The target was a LysM peptidoglycan-binding domain-containing protein from Nocardiaceae.

Target sequence: MSKKYKVVSGDTLSGLANRFYGDGSLFMVIAIPNDILNPDFIRVGQVLLIPGLSQKYRVTVGDTLSSVAEQFYGDCSMDALIAAANHLSVNDDLSFGQVLRIPDL

Starting nanobody, numbered sequentially along the chain: QVQLVESGGGLVQAGGSLRLSCAASGITGDFYAMGWYRQAPGKERELVAGISRSRGRTYYADSVKGRFTISRDNAKNTVYLQMNSLKPEDTAVYYCAALDFYPNYKLYWGQGTQVTVSS

Folding the sequences together gives this model.
């Protein structure tokens, strides 16, 4: 589901997000699990974990990004990863029945 | 309107210590990550230490591991860099940086604070 990718000359996170996900705006889906603080800076030879994005979850009553992150990762602070995968702010409320992409690490 | 204000820089003798702090103002939410970069004359700006929201992860450049410690006060949007066992090669302007959340994911920079380590 996830894969590893070795950075080559000319790569950017948004370019890789476009290549792997078809959407360069998903670059933080790559940055977050790789502990990249500055998404504009990756190094040739760096090995990146590229999360899978095929897993989905339908929101039920009482869910928050934090509670869903706890469910899938055992870590509510990973709410930012789910938010990035779904074009949400980490503080956004979820709607009942909303379908979330859950990055598969 | 976001402002990052660094403090704590100065002149110190080799082997000494300094504590940098960076307060974020002009925003009411959280940043995804905060950290410290440095730039010595004629060199590119480099990441020194960082701390992110996810898993409370901290990052250190190899050249500062074991000597520098980053910490964050989330309630105040403030980050601290404790710098111990300073060396002349640590001399640089130190910049606080903060990475915002979606949709912007904008990297904000402070004005910088000079750290000078004399031998």
């Amino acid at each position: 589901m996830s894969k590893k990718y070795k950075v080559v000359s000319g790569d950017t996170l948004s370019g890789l997000a476009n290549r792997f996900y078809g959407d360069g705006s998903l670059f933080m889906v790559i940055a977050i699990p790789n502990d990249i603080l500055n998404p504009d800076f990756i190094r040739v030879g760096q090995v990146l974990l590229i999360p899978g994005l095929s897993q989905k979850y339908r929101v039920t009553v009482g869910d928050t990004l934090s509670s869903v992150a706890e469910q899938f990762y055992g870590d509510c602070s990973m709410d930012a990863l789910i938010a990035a995968a779904n074009h949400l702010s980490v503080n956004d409320d979820l709607s009942f029945g909303q379908v979330l992409r859950i990055p598969d690490l | 309107q976001v402002q990052l204000v660094e403090s704590g820089g100065g002149l110190v003798q080799a082997g000494g210590s300094l504590r940098l702090s960076c307060a974020a103002s002009g925003i009411t939410g959280d940043f995804y990550a905060m950290g410290w970069y440095r730039q010595a004359p004629g060199k590119e700006r480099e990441l020194v230490a960082g701390i992110s929201r996810s898993r409370g992860r901290t990052y250190y450049a190899d050249s500062v591991k074991g000597r520098f410690t980053i910490s964050r006060d989330n309630a105040k949007n403030t980050v601290y860099l404790q710098m111990n066992s300073l060396k002349p090669e640590d001399t640089a302007v130190y910049y606080c940086a903060a990475l915002d959340f979606y949709p912007n994911y904008k990297l904000y920079w402070g004005q910088g604070t000079q750290v000078t380590v004399s031998s």

All structures and binding effects described here were computed rather than measured.

## Variant 1: Tyr105Gly

The Tyr105Gly variant's predicted affinity decreased from that of the starting design. In the binder's CDR3, Tyr105 had rested against target Phe27 and Met28. With glycine, the binder could not be placed reliably, perhaps because nothing replaced the ring over this hydrophobic patch.

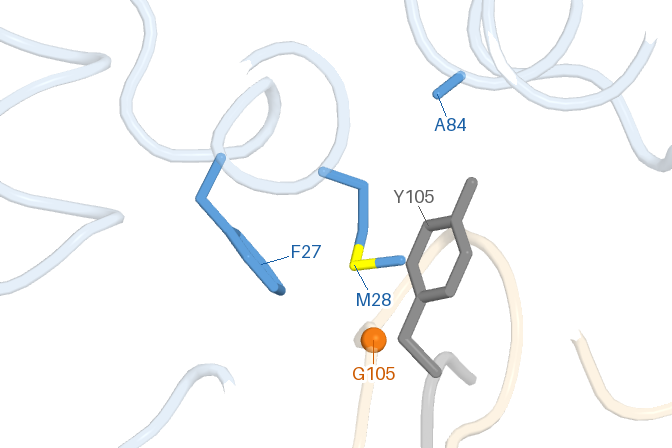
Tyr105Gly, with the old side chain gray, the new residue orange, and target Phe27, Met28 and Ala84 blue. The close-ups each come from a single predicted structure, whose polar contacts are dashed; a bond that most other predictions lack is treated as absent in the text.

## Variant 2: Gly29Ser

With Gly29Ser, modelled binding was on par with that of the running best, still the starting design. Neither residue at this CDR1 position held a steady target contact. Elsewhere, binder Arg55 lost its salt bridge to target Asp75, and binder Arg57 replaced it against target Met78.

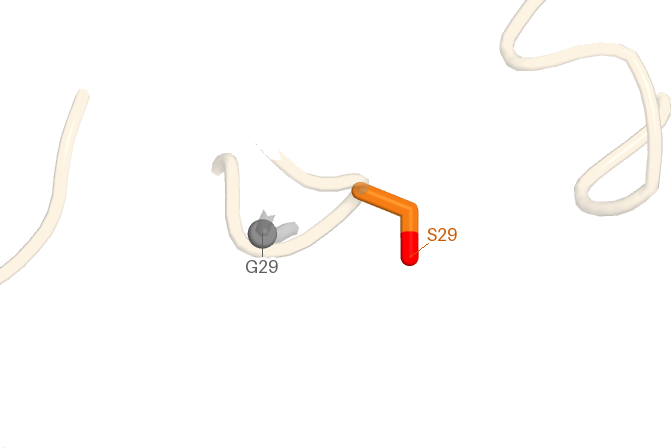
Gly29Ser, with the old binder overlaid on the new pose and no target residue close enough to draw.

## Variant 3: Ser54Gly

When Ser54Gly was put into CDR2, predicted affinity held. The serine's hydrogen bond to the backbone of target Ser77 disappeared, as did the backbone bond from binder Arg55 to that residue. These bonds apparently contributed little.

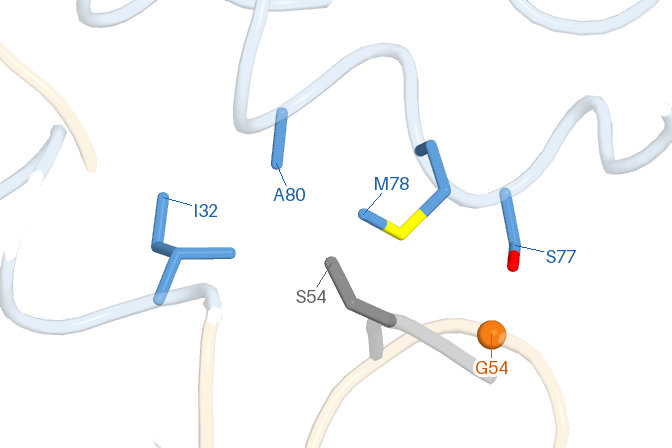
Ser54Gly beside target Ile32, Ser77, Met78 and Ala80.

## Variant 4: Asp100Ser

Asp100Ser was predicted to favor complex formation, and this variant became the running best. Neither residue at this CDR3 position steadily touched the target, and the shifts elsewhere matched those seen with Gly29Ser, so contacts did not explain the gain. Removing a negative charge may have eased repulsion from the acidic target.

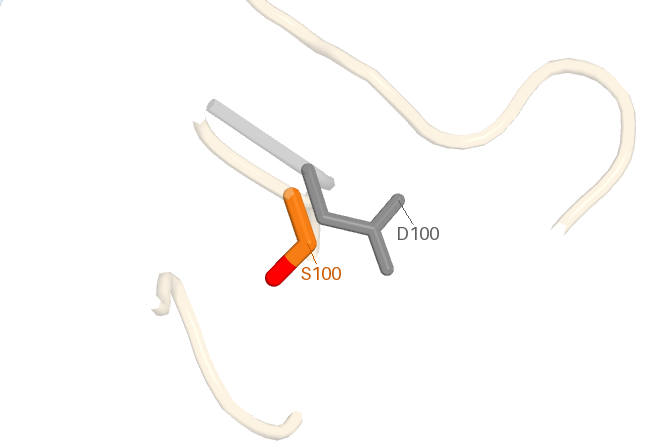
Asp100Ser, with no target residue close enough to draw.

## Variant 5: Thr28Glu, Arg55Leu, Phe101Lys

In silico, Thr28Glu, Arg55Leu and Phe101Lys together lowered affinity sharply, leaving no dependable model of the complex. Binder Thr28 had lacked a steady contact, but Arg55 had bonded through its backbone to target Ser77, and Phe101 had covered target Ala80 and Val90. A charged lysine probably suited that nonpolar surface poorly, though its effect was not isolated.

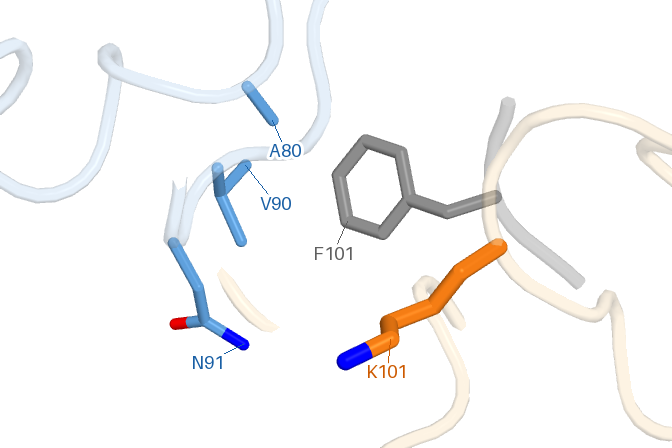
Phe101Lys beside target Ala80, Val90 and Asn91.

## Variant 6: Tyr102Asp

The Tyr102Asp variant's computed affinity decreased. The CDR3 tyrosine had lain against target His87 and Leu88, whereas aspartate reached only Ser89. A short, charged side chain seemed unable to cover this loop as the ring had.

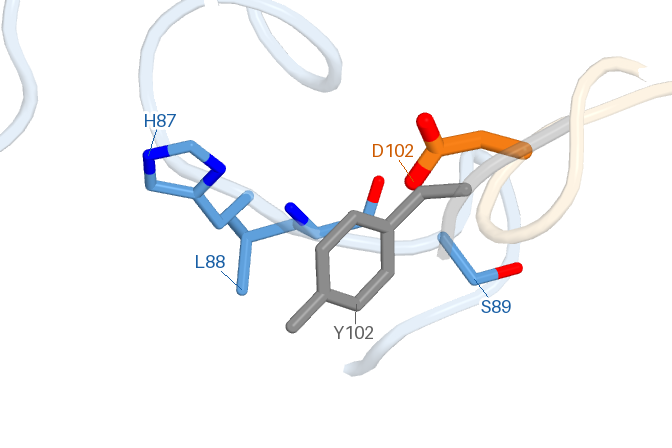
Tyr102Asp beside target His87, Leu88 and Ser89.

## Variant 7: Arg53Gly, Leu99Arg, Phe101Leu

With Arg53Gly, Leu99Arg and Phe101Leu, predicted binding was far weaker than that of the running best, and the binder's placement became uncertain. Glycine could not keep Arg53's salt bridge to target Asp79. Arginine brought charge where Leu99 had met target Met28 and Pro39, and leucine offered less surface than Phe101 to target Ala80 and Val90. Any of these could have contributed.

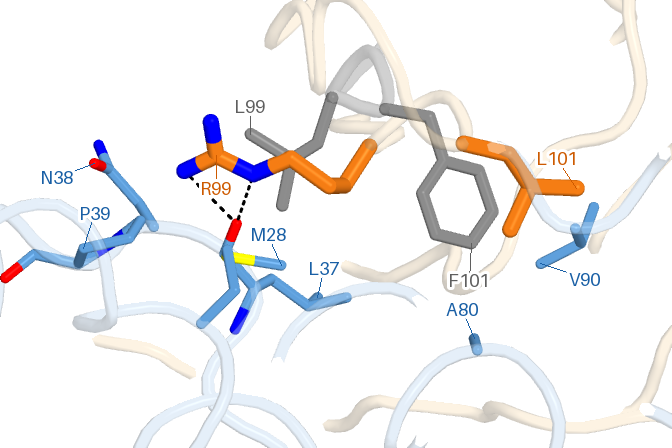
Leu99Arg and Phe101Leu near target Met28, Pro39, Ala80 and Val90.

## Variant 8: Ala33Met

When Ala33Met was put into CDR1, predicted affinity fell. Alanine had only grazed target Leu37, while methionine pressed against both Ile36 and Leu37, and binder Phe101 gained target Ala83. These added hydrophobic contacts did not explain the loss.

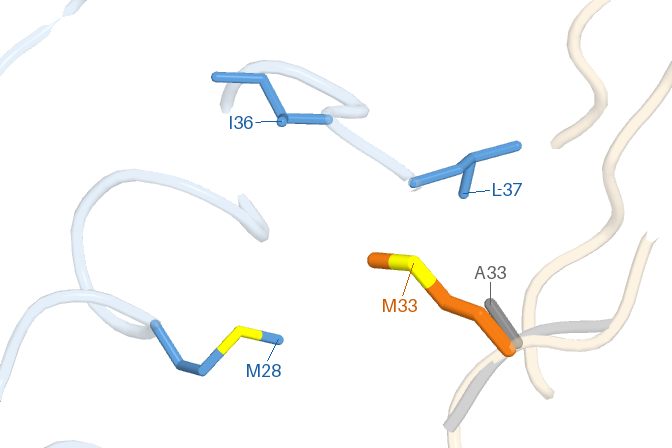
Ala33Met beside target Met28, Ile36 and Leu37.

## Variant 9: Thr28Ser, Ile51Arg, Tyr105Phe

Thr28Ser, Ile51Arg and Tyr105Phe were together predicted to disfavor complex formation. Binder position 28 still had no steady contact, and position 51 still only brushed target Leu37. Phe105 kept target Phe27 and Met28 and added Ala84, while binder Arg57 left target Met78. Arginine may have fitted poorly at the normally inward-facing position 51, but it was not tested alone.

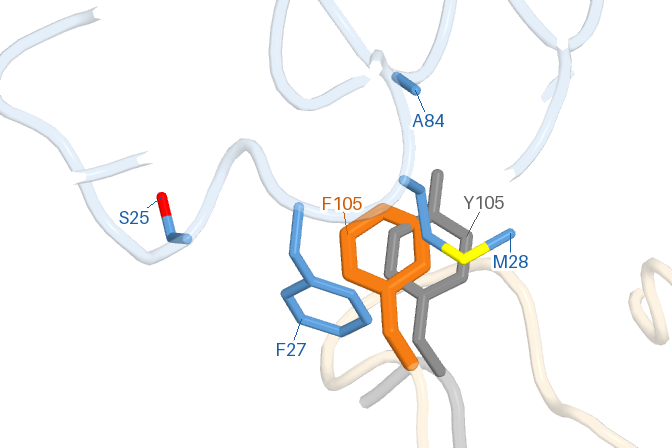
Tyr105Phe beside target Ser25, Phe27, Met28 and Ala84.

## Variant 10: Ser52Gln, Arg53Asn, Arg57Trp

In silico, Ser52Gln, Arg53Asn and Arg57Trp lowered affinity greatly, and no reliable binding arrangement emerged. Binder Ser52 had hardly reached target Leu37, but Arg53 had paired with target Asp79, and Arg57 had paired with target Asp35 while also contacting Met78 and the Ile32 backbone. Removing both positive charges from CDR2 was a plausible cause, as was the added bulk.

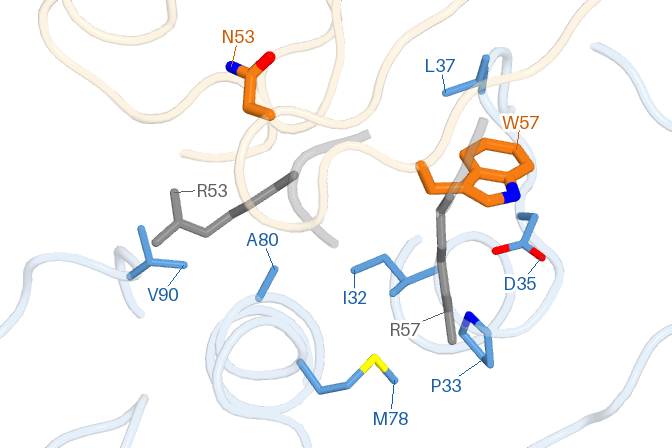
Arg57Trp and Arg53Asn near target Ile32, Asp35, Met78 and Val90.

## Variant 11: Leu99Val

The Leu99Val variant's predicted affinity decreased. Leucine had sat against target Met28 and Pro39, but the shorter valine only skimmed Leu37 and Pro39. Binder Tyr32, Arg57 and Phe101 also lost packing, and new hydrogen bonds from binder Asp30 and Tyr32 apparently did not compensate.

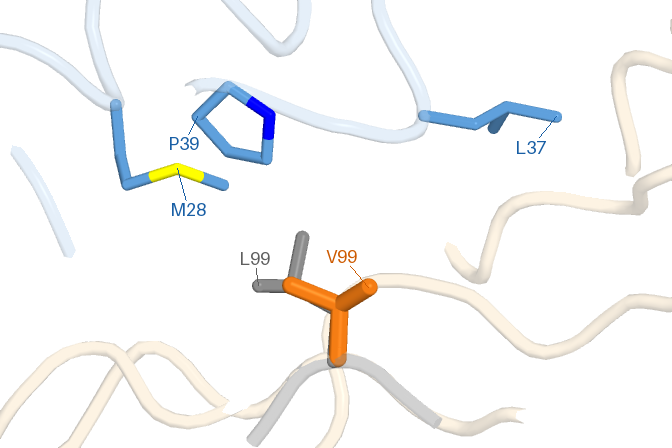
Leu99Val beside target Met28, Leu37 and Pro39.

## Variant 12: Tyr32Val, Ser52Ile, Leu99Tyr

With Tyr32Val, Ser52Ile and Leu99Tyr, modelled binding roughly matched that of the running best. Val32 kept target Met28 but lost Ile32 and Ala80, and Tyr99 kept only target Pro39. Meanwhile, Ile52 gained target Asp35 and Leu37, and binder Arg55 formed a salt bridge with that aspartate. Gains and losses may have cancelled, and the substitutions were not kept.

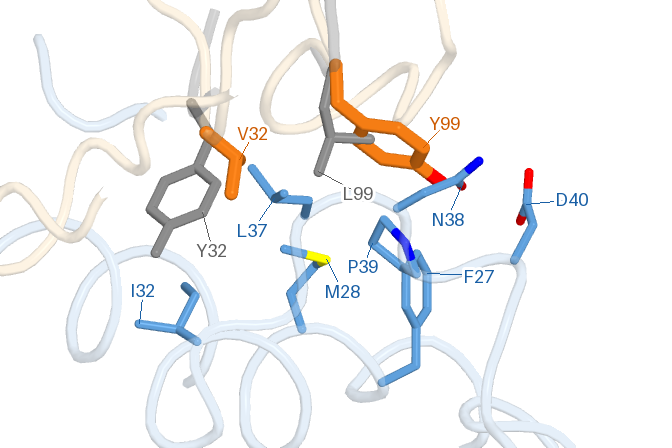
Leu99Tyr and Tyr32Val near target Met28, Ile32, Leu37 and Pro39.

## Variant 13: Gly29Ser, Asn104Pro, Tyr105Gly

When Gly29Ser, Asn104Pro and Tyr105Gly were introduced together, predicted affinity rose, and all three joined Asp100Ser in the running best. Ser29 hydrogen-bonded to target Asn91, and neighboring binder Asp30 bonded to target Ser89 and the Val90 backbone. Unlike the asparagine before it, Pro104 settled against target Phe27, while Gly105 scarcely reached that patch.

On the starting design, Gly29Ser alone had been neutral and Tyr105Gly harmful. Proline may have supplied some of the tyrosine's lost hydrophobic cover, but the gain could be credited only to the combination.

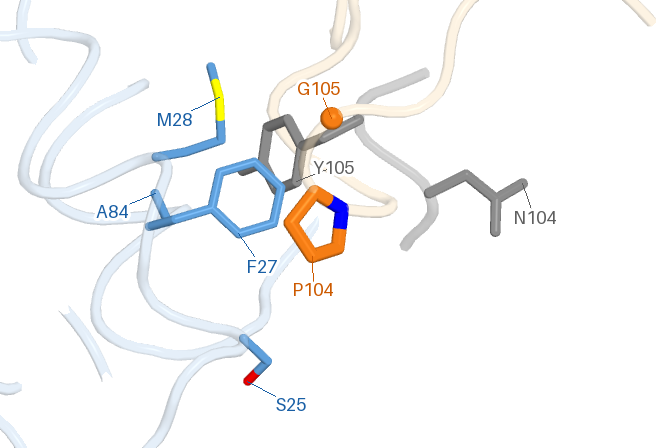
Tyr105Gly and Asn104Pro beside target Ser25, Phe27, Met28 and Ala84.

## Variant 14: Asp30Arg

Asp30Arg was predicted to disfavor complex formation strongly. Arginine still touched target Ser89 but lost the hydrogen bonds to it and to the Val90 backbone, and binder Ser29 lost its bond to target Asn91. Despite the target's overall acidity, this loop seemed to prefer a short hydrogen-bond acceptor.

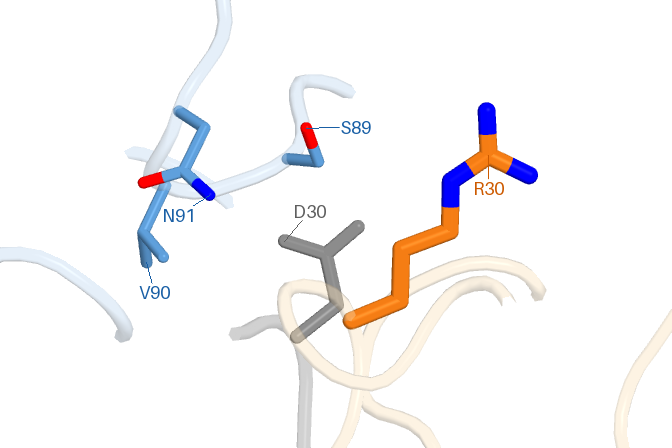
Asp30Arg beside target Ser89, Val90 and Asn91.

## Variant 15: Tyr102Ser

In silico, Tyr102Ser lowered affinity steeply. Tyrosine had spanned target His87, Leu88 and Ser89, whereas serine made no lasting contact, and binder Asp30 also lost its bond to target Val90. As with aspartate, a small side chain probably left the loop uncovered.

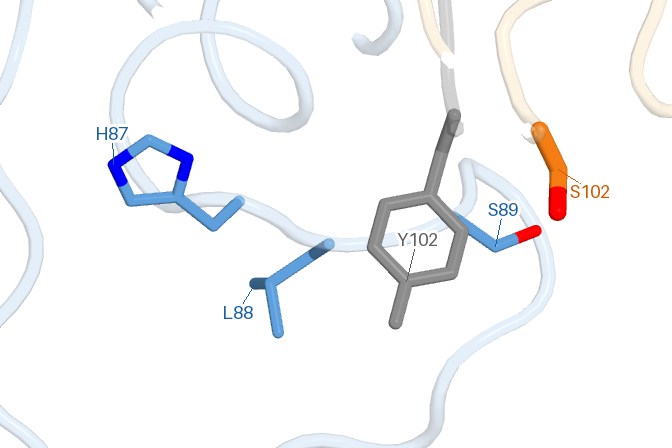
Tyr102Ser beside target His87, Leu88 and Ser89.

## Variant 16: Thr58Met

The Thr58Met variant's predicted affinity was maintained. Neither side chain at this CDR2 position engaged the target steadily, and no other contacts changed. The running best kept its threonine.

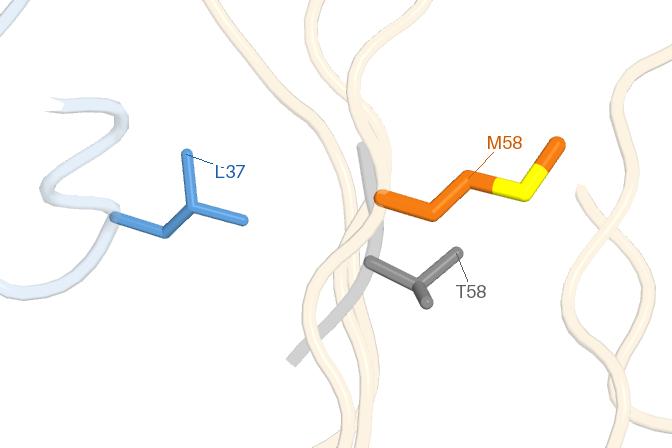
Thr58Met near target Leu37.

## Variant 17: Ser54Gly

With Ser54Gly in this newer background, computed binding was again on par with that of the running best. Serine now had no steady contact, glycine only brushed target Ser77, and binder framework residue Leu47 gained contact with target Leu37. The substitution was not carried forward.

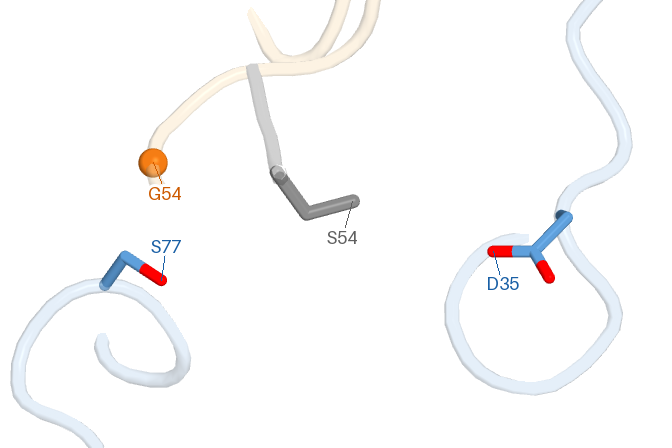
Ser54Gly near target Asp35 and Ser77.

## Variant 18: Ala33Met

When Ala33Met was put into the running best, predicted affinity rose greatly, and the substitution was kept. Methionine turned alanine's glancing contact with target Leu37 into hydrophobic packing. Binder Tyr32 also settled against target Ile36 and hydrogen-bonded to its backbone, although binder Arg53 lost its salt bridge to target Asp79.

The same substitution had hurt in variant 8. The backgrounds differed only by Gly29Ser, Asn104Pro and Tyr105Gly, which may have seated the binder so that methionine fitted better.

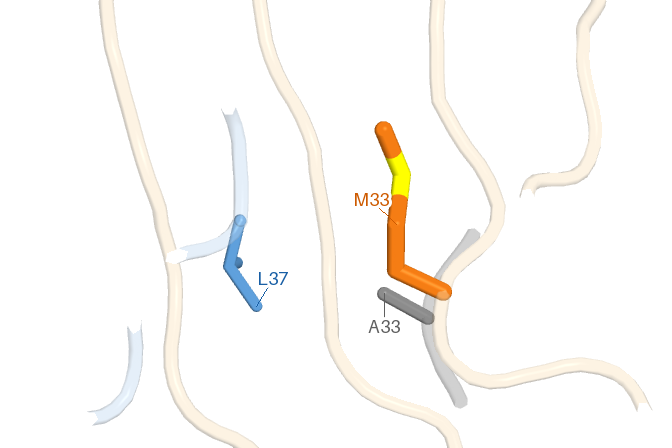
Ala33Met beside target Leu37.

## Variant 19: Tyr102Leu

Tyr102Leu was predicted to disfavor complex formation. Leucine retained target His87, Leu88 and Ser89, and binder Arg53 regained target Asp79, so the contacts alone did not explain the decline. A broad, flat ring may have matched this loop better than any replacement tried.

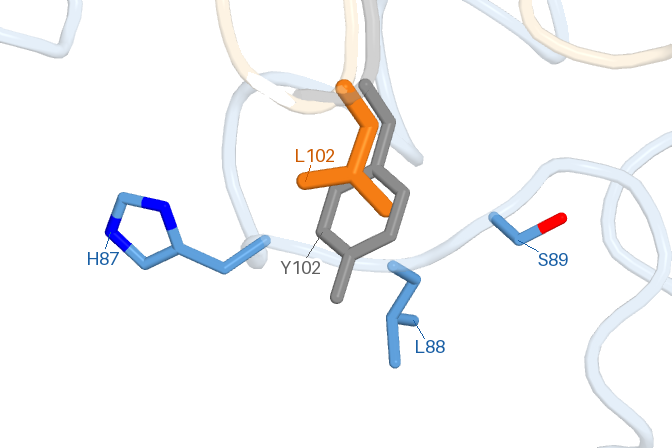
Tyr102Leu beside target His87, Leu88 and Ser89.

## The overall best design

Variant 18 was the overall best, carrying Gly29Ser, Ala33Met, Asp100Ser, Asn104Pro and Tyr105Gly. Its predicted binding was far stronger than the starting design's, and its interface was modelled with confidence.

Final sequence: QVQLVESGGGLVQAGGSLRLSCAASGITSDFYMMGWYRQAPGKERELVAGISRSRGRTYYADSVKGRFTISRDNAKNTVYLQMNSLKPEDTAVYYCAALSFYPPGKLYWGQGTQVTVSS

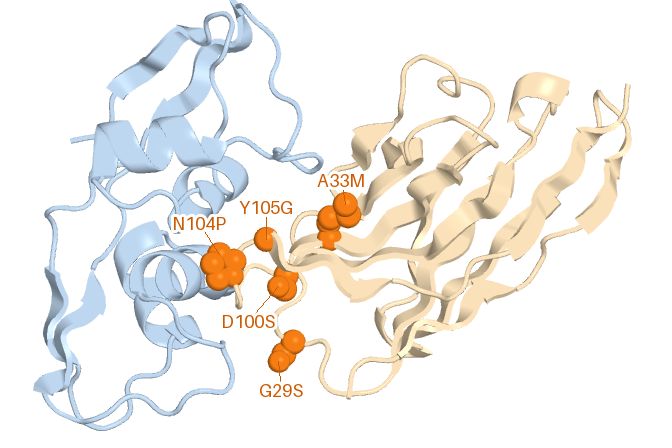
The final complex, with the target pale blue, the binder pale orange and side chains that differ from the start as orange spheres.

## What the target wanted

The predictions favored hydrophobic side chains over the target's nonpolar patches. Binder Tyr32 covered target Met28, Ile32, Ile36 and Leu37, binder Leu99 met target Pro39, and binder Phe101 covered target Met28, Ala80, Ala83 and Val90. Binder Met33, against target Leu37, was favored only once the binder carried Ser29, Pro104 and Gly105, with the proline on target Phe27.

Along the target loop from His87 to Asn91, the predictions favored an aromatic tyrosine at binder position 102 and short hydrogen-bonding residues in CDR1, especially Asp30. Binder Arg55 and Arg57 supplied positive charge opposite target Asp35, while binder positions 54 and 58 tolerated the changes tried.

The binder changes to avoid, by these predictions, were shrinking Tyr102 or Leu99, putting arginine at position 30, and removing the Tyr105 ring on its own. Combinations that put charge on hydrophobic contacts or removed CDR2 arginines also fared poorly.